Biochemist: The target is the META domain protein from Trueperella, possibly just one domain of it: MRRGRRLGFIIGAALLMAGCSTQGGASAVGTWTDAENEAVYLELADDGTLSGSDGCNDMGGHWSAAADKIQFTEVFATLKYCEGVDTWLADVSSATVDGDEMSVYNDAGEAIGTLHR

The starting design is a 93-residue minibinder: SEEEKEMILKFLKHAIGLIKFFMENGSDEEKLDKYLWDMADGFKERKKKLNDPEIKEKFDELVEQIEKYLNDEISIEELLEFVEKQKEEVKAL

Predicted complex (target, then binder):
Amino acid sequence: MRRGRRLGFIIGAALLMAGCSTQGGASAVGTWTDAENEAVYLELADDGTLSGSDGCNDMGGHWSAAADKIQFTEVFATLKYCEGVDTWLADVSSATVDGDEMSVYNDAGEAIGTLHR
Amino acid sequence: SEEEKEMILKFLKHAIGLIKFFMENGSDEEKLDKYLWDMADGFKERKKKLNDPEIKEKFDELVEQIEKYLNDEISIEELLEFVEKQKEEVKAL
């Protein structure tokens, strides 16, 4: 028997605040990929979670949307050291959606890249 | 320096996000352990370029706590508490 502690699954009250309305610009749910590198993507799930990759790291977190804007919260990337890889997606904080194009911004409001579906 | 301070704050932010995500969506302990291991290794590689001794000390403390968690010496709740406390200590500028 493994003695140590497993993740204590403490159901915090959660947190369903992530989906204040199911509105996210014709649903932002789905996979959004970098046109120049298919290894770079975000997958936005309808339960308000996300997964993805910045080309080097595994990513996860939460998303919520209002109109054409997306906010990302509790985003993590594993921050491995991959020499020569531009891991720009790890800095994601928000995005805007216009049709099949997502413009991605960091927490300073600077555009850092685009993803598409 | 401010650059090194910002770097460790970024890592602390990502560590908090990772831990909270798995506490909230729970169940895949092996994946959490793998991600924490990868993060600590990335930290160790980047530490080689640090010059600020106070930032290096905070960095060593973070890696040590992650390793204690991975060795079942502390709980995930204890690790989260440490990381949040360290983030506030580094922000006190």

How does it sit?

Structural biologist: All structures and binding effects here are computed, not measured. The binder's first two helices lie against the target's Glu74 to Tyr81 loop. Helix 1 also reaches the target's Gly61, His62 and Asp91, while helix 2 meets its Asp58.

Biochemist: The first design has Tyr35 to Phe, Arg46 to Glu and Ile76 to Thr. Tyr35 rests on target Asp58, Phe76 and Thr78, and Ile76 on target Leu7. Arg46 hydrogen-bonds to the target backbone at Leu79 and Lys80 and lies against Tyr81.

Structural biologist: The modelled interface deteriorates. Phe35 keeps the same partners, but Glu46 and Thr76 lose theirs. Glutamate cannot donate hydrogen bonds as arginine does, which may contribute.

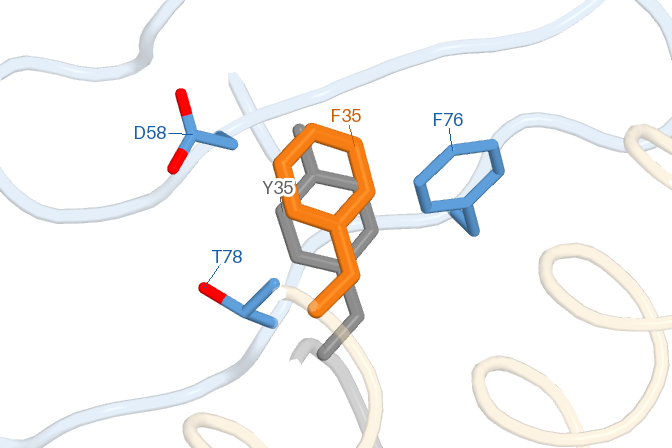
Tyr35 to Phe beside target Asp58, Phe76 and Thr78, with the old side chain gray, the new one orange and target residues blue. These views use one predicted model apiece and draw its polar contacts as dashes; some don't hold up in repeat predictions, and the text doesn't count them.

Biochemist: What about Glu29 to Asp, where the binder grazes target Arg5, with Arg46 to Lys at that backbone contact?

Structural biologist: The pair is predicted to diminish binding. Neither new residue holds a contact. Lysine keeps the charge, so arginine's reach and broad guanidinium group probably matter. The start remains the reference.

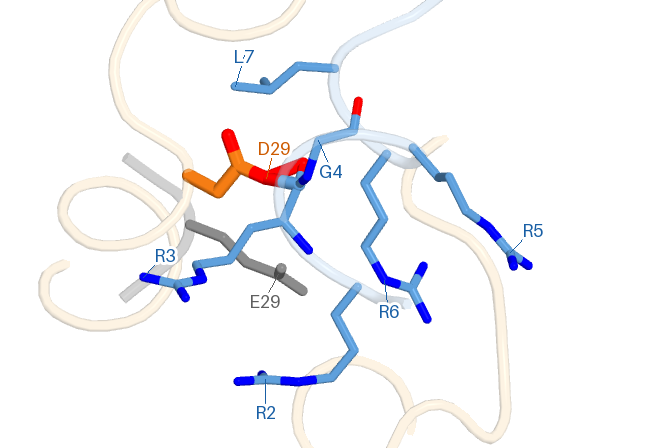
Glu29 to Asp near target Arg2 through Leu7.

Biochemist: Next are Asp38 to Glu and Lys49 to Arg. Asp38 leans on target Lys80, and Lys49 has no stable partner.

Structural biologist: The modelled interface improves, making this the reference. Glu38 keeps Lys80 and hydrogen-bonds to target Thr78, Arg49 reaches target Tyr81, and binder Tyr35 gains a hydrogen bond to target Asp58. Extra reach at either position could explain it.

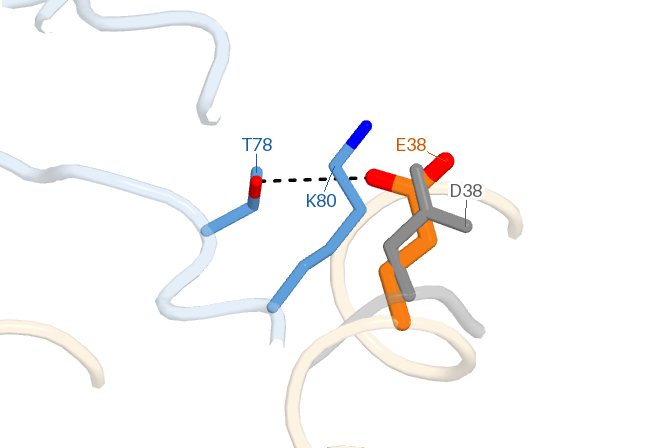
Asp38 to Glu with target Thr78 and Lys80.

Biochemist: And Met39 to Phe with Tyr69 to Leu? Met39 contacts target Thr78, while Tyr69 brushes target Leu7.

Structural biologist: Predicted binding diminishes. Phe39 adds target Leu79 and Leu69 has no partner, while Tyr35's hydrogen bond and Phe21's contact with target Thr49 disappear. The rigid ring may disturb neighboring packing.

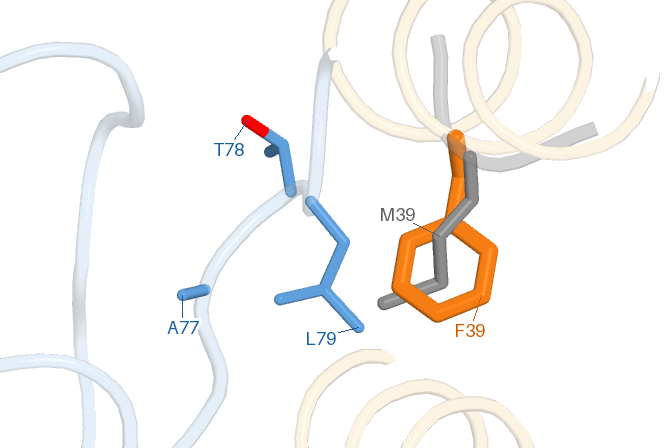
Met39 to Phe beside target Ala77, Thr78 and Leu79.

Biochemist: Then Lys20 to Tyr and Leu70 to Thr? Lys20 lies against target Glu74, and Leu70 makes no lasting contact.

Structural biologist: Here the modelled interface deteriorates. Tyr20 still meets Glu74, Thr70 stays free, and binder Phe21 loses target Thr49. Removing a positive charge beside an acid is one plausible cost.

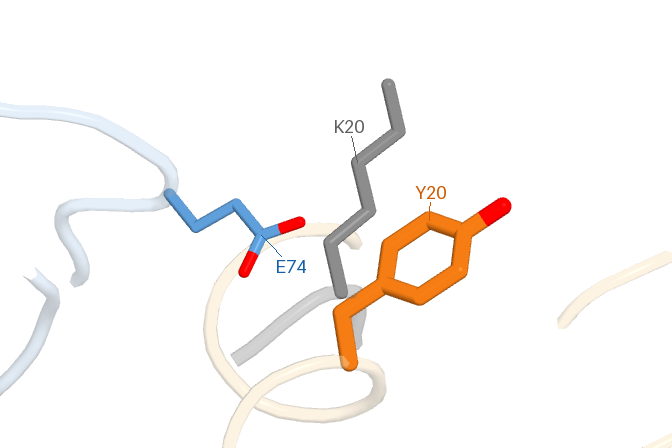
Lys20 to Tyr next to target Glu74.

Biochemist: Lys13 forms a salt bridge with target Asp107, and Asn71 skims target Arg3. What of Lys13 to Phe and Asn71 to Leu?

Structural biologist: They are predicted to diminish binding. Phe13 only grazes target Val75, Leu71 has no partner, the pose shifts and Tyr35 loses its hydrogen bond. The salt bridge may have helped position the binder.

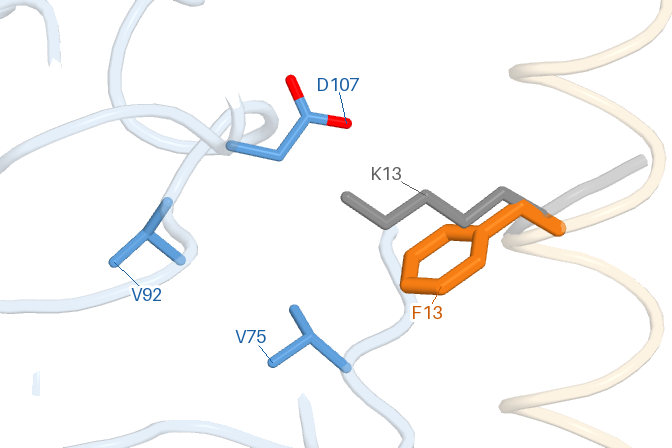
Lys13 to Phe with target Val75, Val92 and Asp107.

Biochemist: How about Lys34 to Glu and Glu45 to Asn? Lys34 just reaches target Asp58, and Glu45 rests on target Tyr81.

Structural biologist: The modelled interface deteriorates. Glu34 loses contact, perhaps repelled by Asp58, and the shorter Asn45 hardly meets the tyrosine ring.

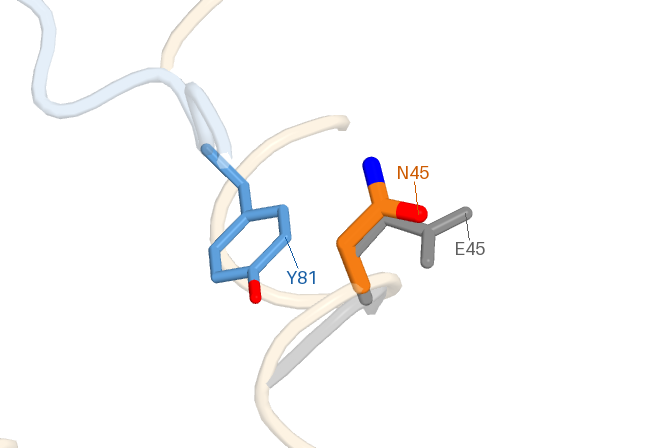
Glu45 to Asn beside target Tyr81.

Biochemist: Now Lys13 to Leu, Lys20 to Glu and Glu29 to Pro. The lysines meet target Asp107 and Glu74 respectively, and Glu29 brushes target Gly4 and Leu7.

Structural biologist: Binding is predicted to diminish, with a shifted pose and Tyr35's hydrogen bond gone. Leu13 and Pro29 have no partners, and Glu20 puts a negative charge near Glu74. Both lysine replacements seem to spoil the charge match.

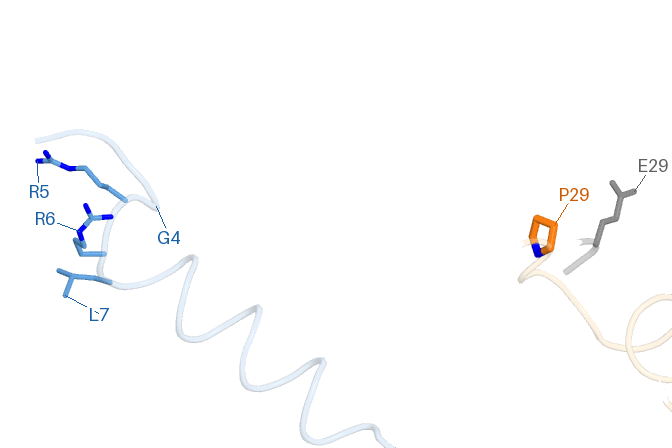
Glu29 to Pro near target Gly4 through Leu7.

Biochemist: Phe21 covers target Thr49, Gly61, His62 and Phe76. What happens with Phe21 to Lys, plus Glu45 to Ser beside target Tyr81?

Structural biologist: The modelled interface deteriorates sharply. Lys21 keeps only Phe76, Ser45 scarcely reaches Tyr81, and binder Asn25 loses a hydrogen bond to target His62. A thin, charged chain probably cannot replace the ring's flat surface.

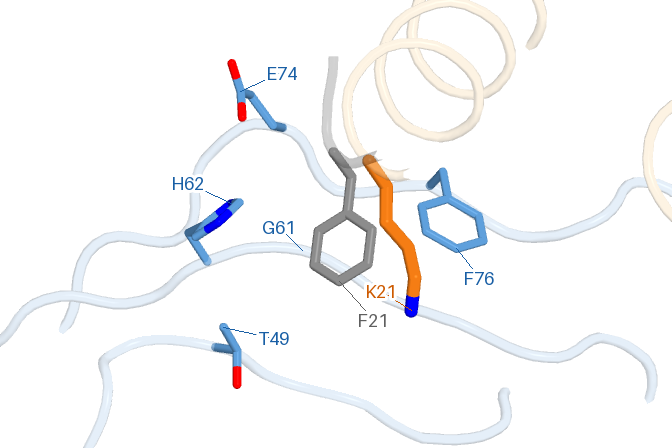
Phe21 to Lys among target Thr49, Gly61, His62, Glu74 and Phe76.

Biochemist: And Asp33 to Val, Arg49 to Asp and Leu70 to Glu? Of these, only Arg49 has a steady partner, target Tyr81.

Structural biologist: Together they are predicted to diminish binding. None of the replacements holds a contact, and binder Phe21 loses target Thr49. Aspartate is probably too short to reach Tyr81.

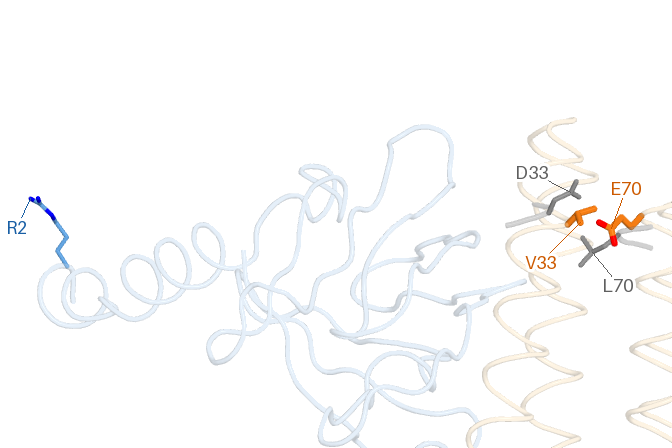
Leu70 to Glu and Asp33 to Val, with target Arg2.

Biochemist: Take Ala15 to Val, Gly17 to Ser and Lys20 to Arg. Ala15 has no partner, Gly17 skims target Glu74, Val75 and Phe76, and Lys20 meets Glu74.

Structural biologist: This design is predicted to boost binding and becomes the reference. Ser17 nestles against Glu74 and Phe76 and hydrogen-bonds to Val75's backbone. Arg20 keeps Glu74, Val15 stays free, and Tyr35 loses its hydrogen bond. Serine plausibly fills a gap, though its contribution is not isolated.

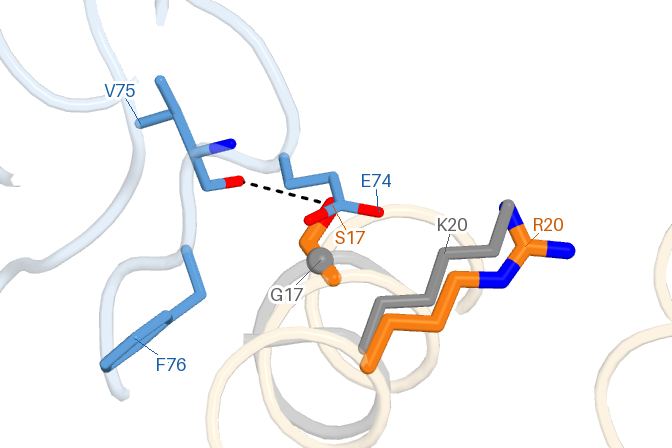
Gly17 to Ser and Lys20 to Arg against target Glu74, Val75 and Phe76.

Biochemist: What about Phe21 to Ser and Asn25 to Asp? Phe21 covers the patch around target Gly61, and Asn25 hydrogen-bonds to target His62.

Structural biologist: The modelled interface deteriorates. Asp25 keeps the bond and binder Lys34 gains a salt bridge to target Asp58, but Ser21 only brushes the patch and Glu38 loses target Lys80. The ring's lost packing likely outweighs the gains.

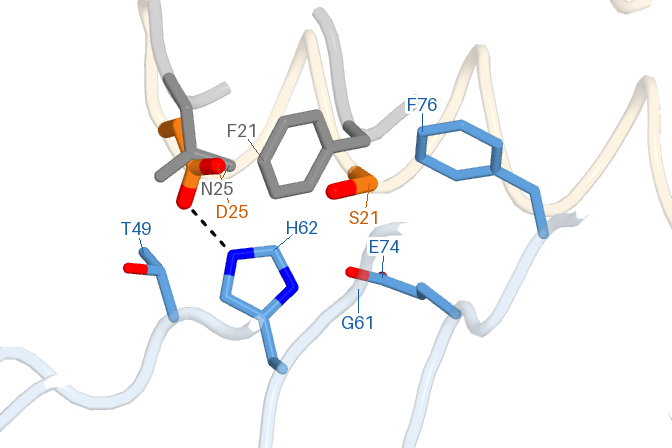
Phe21 to Ser and Asn25 to Asp with target Thr49, Gly61, His62, Glu74 and Phe76.

Biochemist: Next come Leu18 to Thr, Asn25 to Gln and Arg49 to Leu. Leu18 contacts target Phe76, while Asn25 and Arg49 hydrogen-bond to target His62 and Tyr81 respectively.

Structural biologist: Predicted binding diminishes greatly. Thr18 keeps Phe76, but Gln25 merely grazes target Thr49 and Leu49 loses contact. The pose shifts, breaking Ser17's hydrogen bond and Lys10's salt bridge to target Asp91. Losing polar anchors on both helices may be responsible.

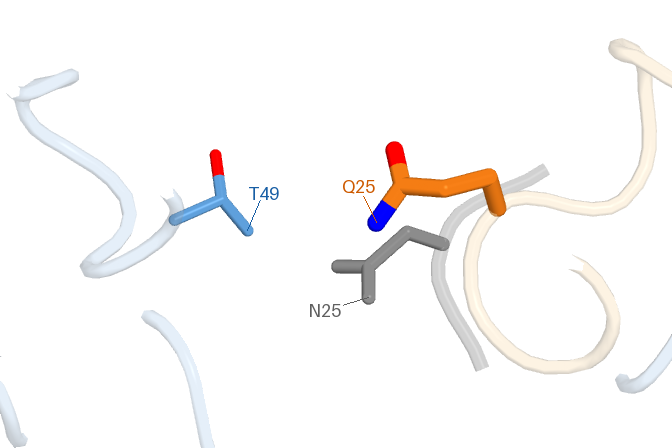
Asn25 to Gln near target Thr49, with the old binder laid onto the new pose.

Biochemist: And Phe21 to Tyr, Gly42 to Arg and Phe43 to Arg? Phe21 is on its patch, Gly42 skims target Leu79 and Tyr81, and Phe43 brushes Leu79.

Structural biologist: The modelled interface deteriorates severely. Tyr21 loses target Thr49, Arg43 has no partner, and Arg42 presses against the like-charged target Lys80. Binder Glu38, Glu45 and Arg49 all lose interactions, suggesting crowding and repulsion along helix 2.

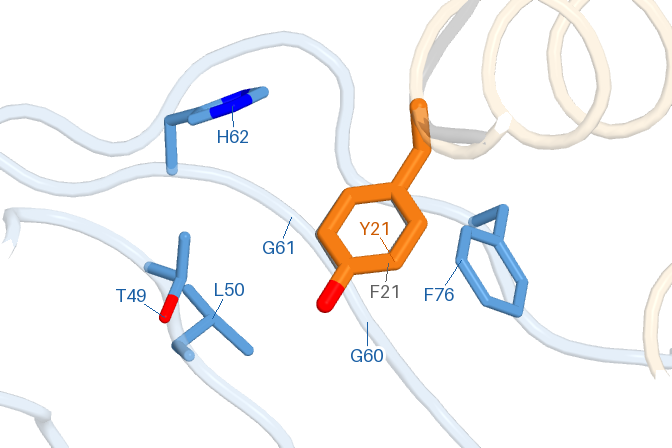
Phe21 to Tyr among target Thr49, Gly61, His62 and Phe76, with the old binder laid onto the new pose.

Biochemist: Consider Lys10 to Asn and Tyr35 to Leu. Lys10 pairs with target Asp91, and Tyr35 rests on target Asp58, Phe76 and Thr78.

Structural biologist: They are predicted to diminish binding considerably, and the pose moves. Leu35 keeps those partners, but Asn10 only grazes target Leu79. The missing salt bridge is a likely cost, and the smaller leucine may add to it.

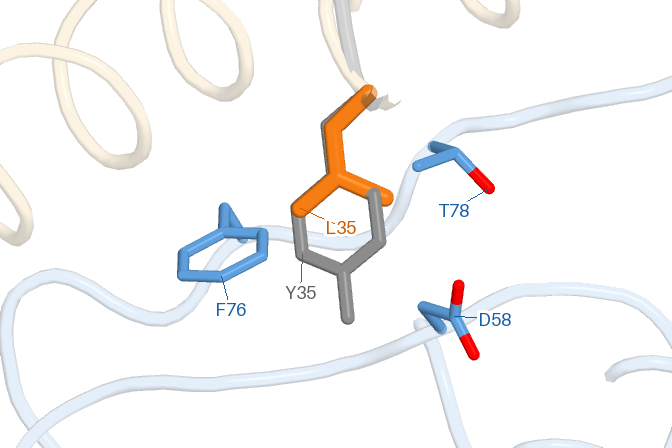
Tyr35 to Leu beside target Asp58, Phe76 and Thr78, with the old binder laid onto the new pose.

Biochemist: What of Phe11 to Leu, Arg20 to Leu and Phe21 to Arg? The originals meet target Leu79, Glu74 and the Gly61 patch, respectively.

Structural biologist: There is a steep deterioration in the modelled interface. Leu11 keeps Leu79, but Leu20 hardly reaches Glu74. Arg21 hydrogen-bonds to Gly61's backbone yet loses target Thr49 and His62, and Asn25's bond goes too. A new hydrogen bond apparently cannot offset the lost packing.

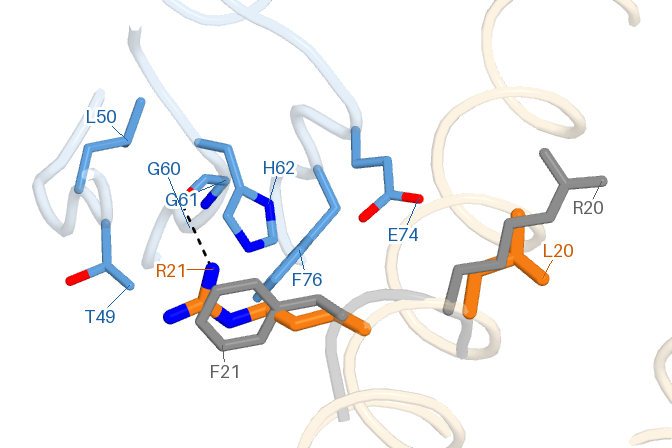
Phe21 to Arg and Arg20 to Leu with target Thr49, Gly61, His62, Glu74 and Phe76.

Biochemist: And Lys10 to Asn, at the bridge to target Asp91, with Met39 to Lys? Met39 now lies on target Thr78 and Leu79.

Structural biologist: Predicted binding diminishes drastically. No reliable pose emerges, so new contacts cannot be read. Removing a salt bridge while putting charge against a hydrophobic surface could explain it.

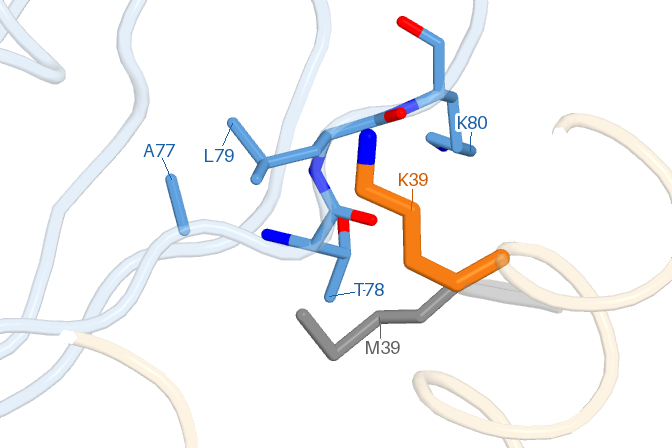
Met39 to Lys near target Ala77 through Lys80, with the variant laid onto the earlier design's pose.

Biochemist: Then Ser17 to Asn, Phe21 to Ile and Glu38 to Ala? Ser17 bonds to target Val75's backbone, Phe21 covers its patch, and Glu38 leans on target Lys80, near Asp58.

Structural biologist: The modelled interface deteriorates markedly. Asn17 keeps the bond but loses target Phe76, Ile21 trades target Thr49 for Glu74, and Ala38 meets only target Thr78. Hydrophobicity alone may not suffice at position 21, though any of these mutations could contribute.

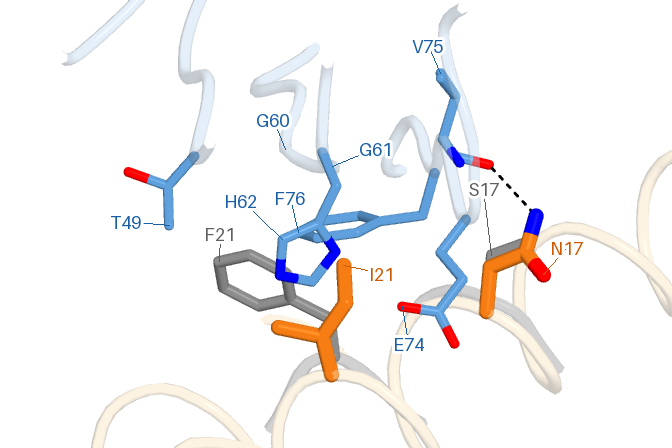
Phe21 to Ile and Ser17 to Asn with target Thr49, Gly61, His62 and Glu74 through Phe76.

Biochemist: How about Glu29 to Arg and Leu36 to Phe? Neither original has a stable target contact.

Structural biologist: The pair is predicted to boost binding, and both mutations are kept. Neither contacts the target, so any effect is presumably indirect. Elsewhere, binder His14 gains target Ala90, Lys34 forms a salt bridge with target Asp58, and Glu38 hydrogen-bonds to target Thr78.

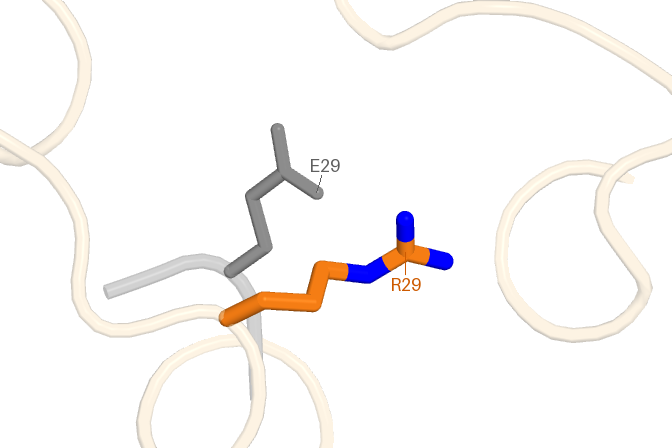
Glu29 to Arg, with no target residue close enough to be drawn.

Biochemist: Which design is best overall?

Structural biologist: That last one, whose confidently modelled interface improves greatly on the start. It carries Val15, Ser17, Arg20, Arg29, Phe36, Glu38 and Arg49.

Its sequence is: SEEEKEMILKFLKHVISLIRFFMENGSDREKLDKYFWEMADGFKERKKRLNDPEIKEKFDELVEQIEKYLNDEISIEELLEFVEKQKEEVKAL

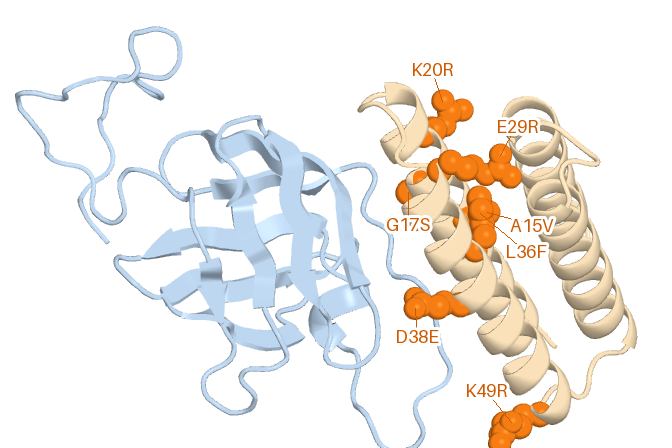
The whole final complex, with the target pale blue, the binder pale orange and side chains that differ from the start as orange spheres.

Biochemist: So what does this target want?

Structural biologist: Mutations always came in groups, so individual preferences are inferred. On binder helix 1, the predictions favor Phe21 over the target's Gly61 patch, a small hydrogen-bonding Ser17 by its Val75, and positive Lys10 and Arg20 facing its Asp91 and Glu74. Binder Phe11, His14 and Leu18 cover target Phe76 and Leu79, and Asn25 bonds to target His62.

On helix 2, they favor aromatic Tyr35 and flexible, nonpolar Met39 against target Thr78, Lys34 by its Asp58, and long polar side chains, Glu38, Glu45, Arg46 and Arg49, along its Thr78 to Tyr81 stretch. They disfavor replacing Phe21 or Arg46, shortening those long side chains, removing positive charges near the target's acids, and adding charge at binder positions 39, 42 or 43.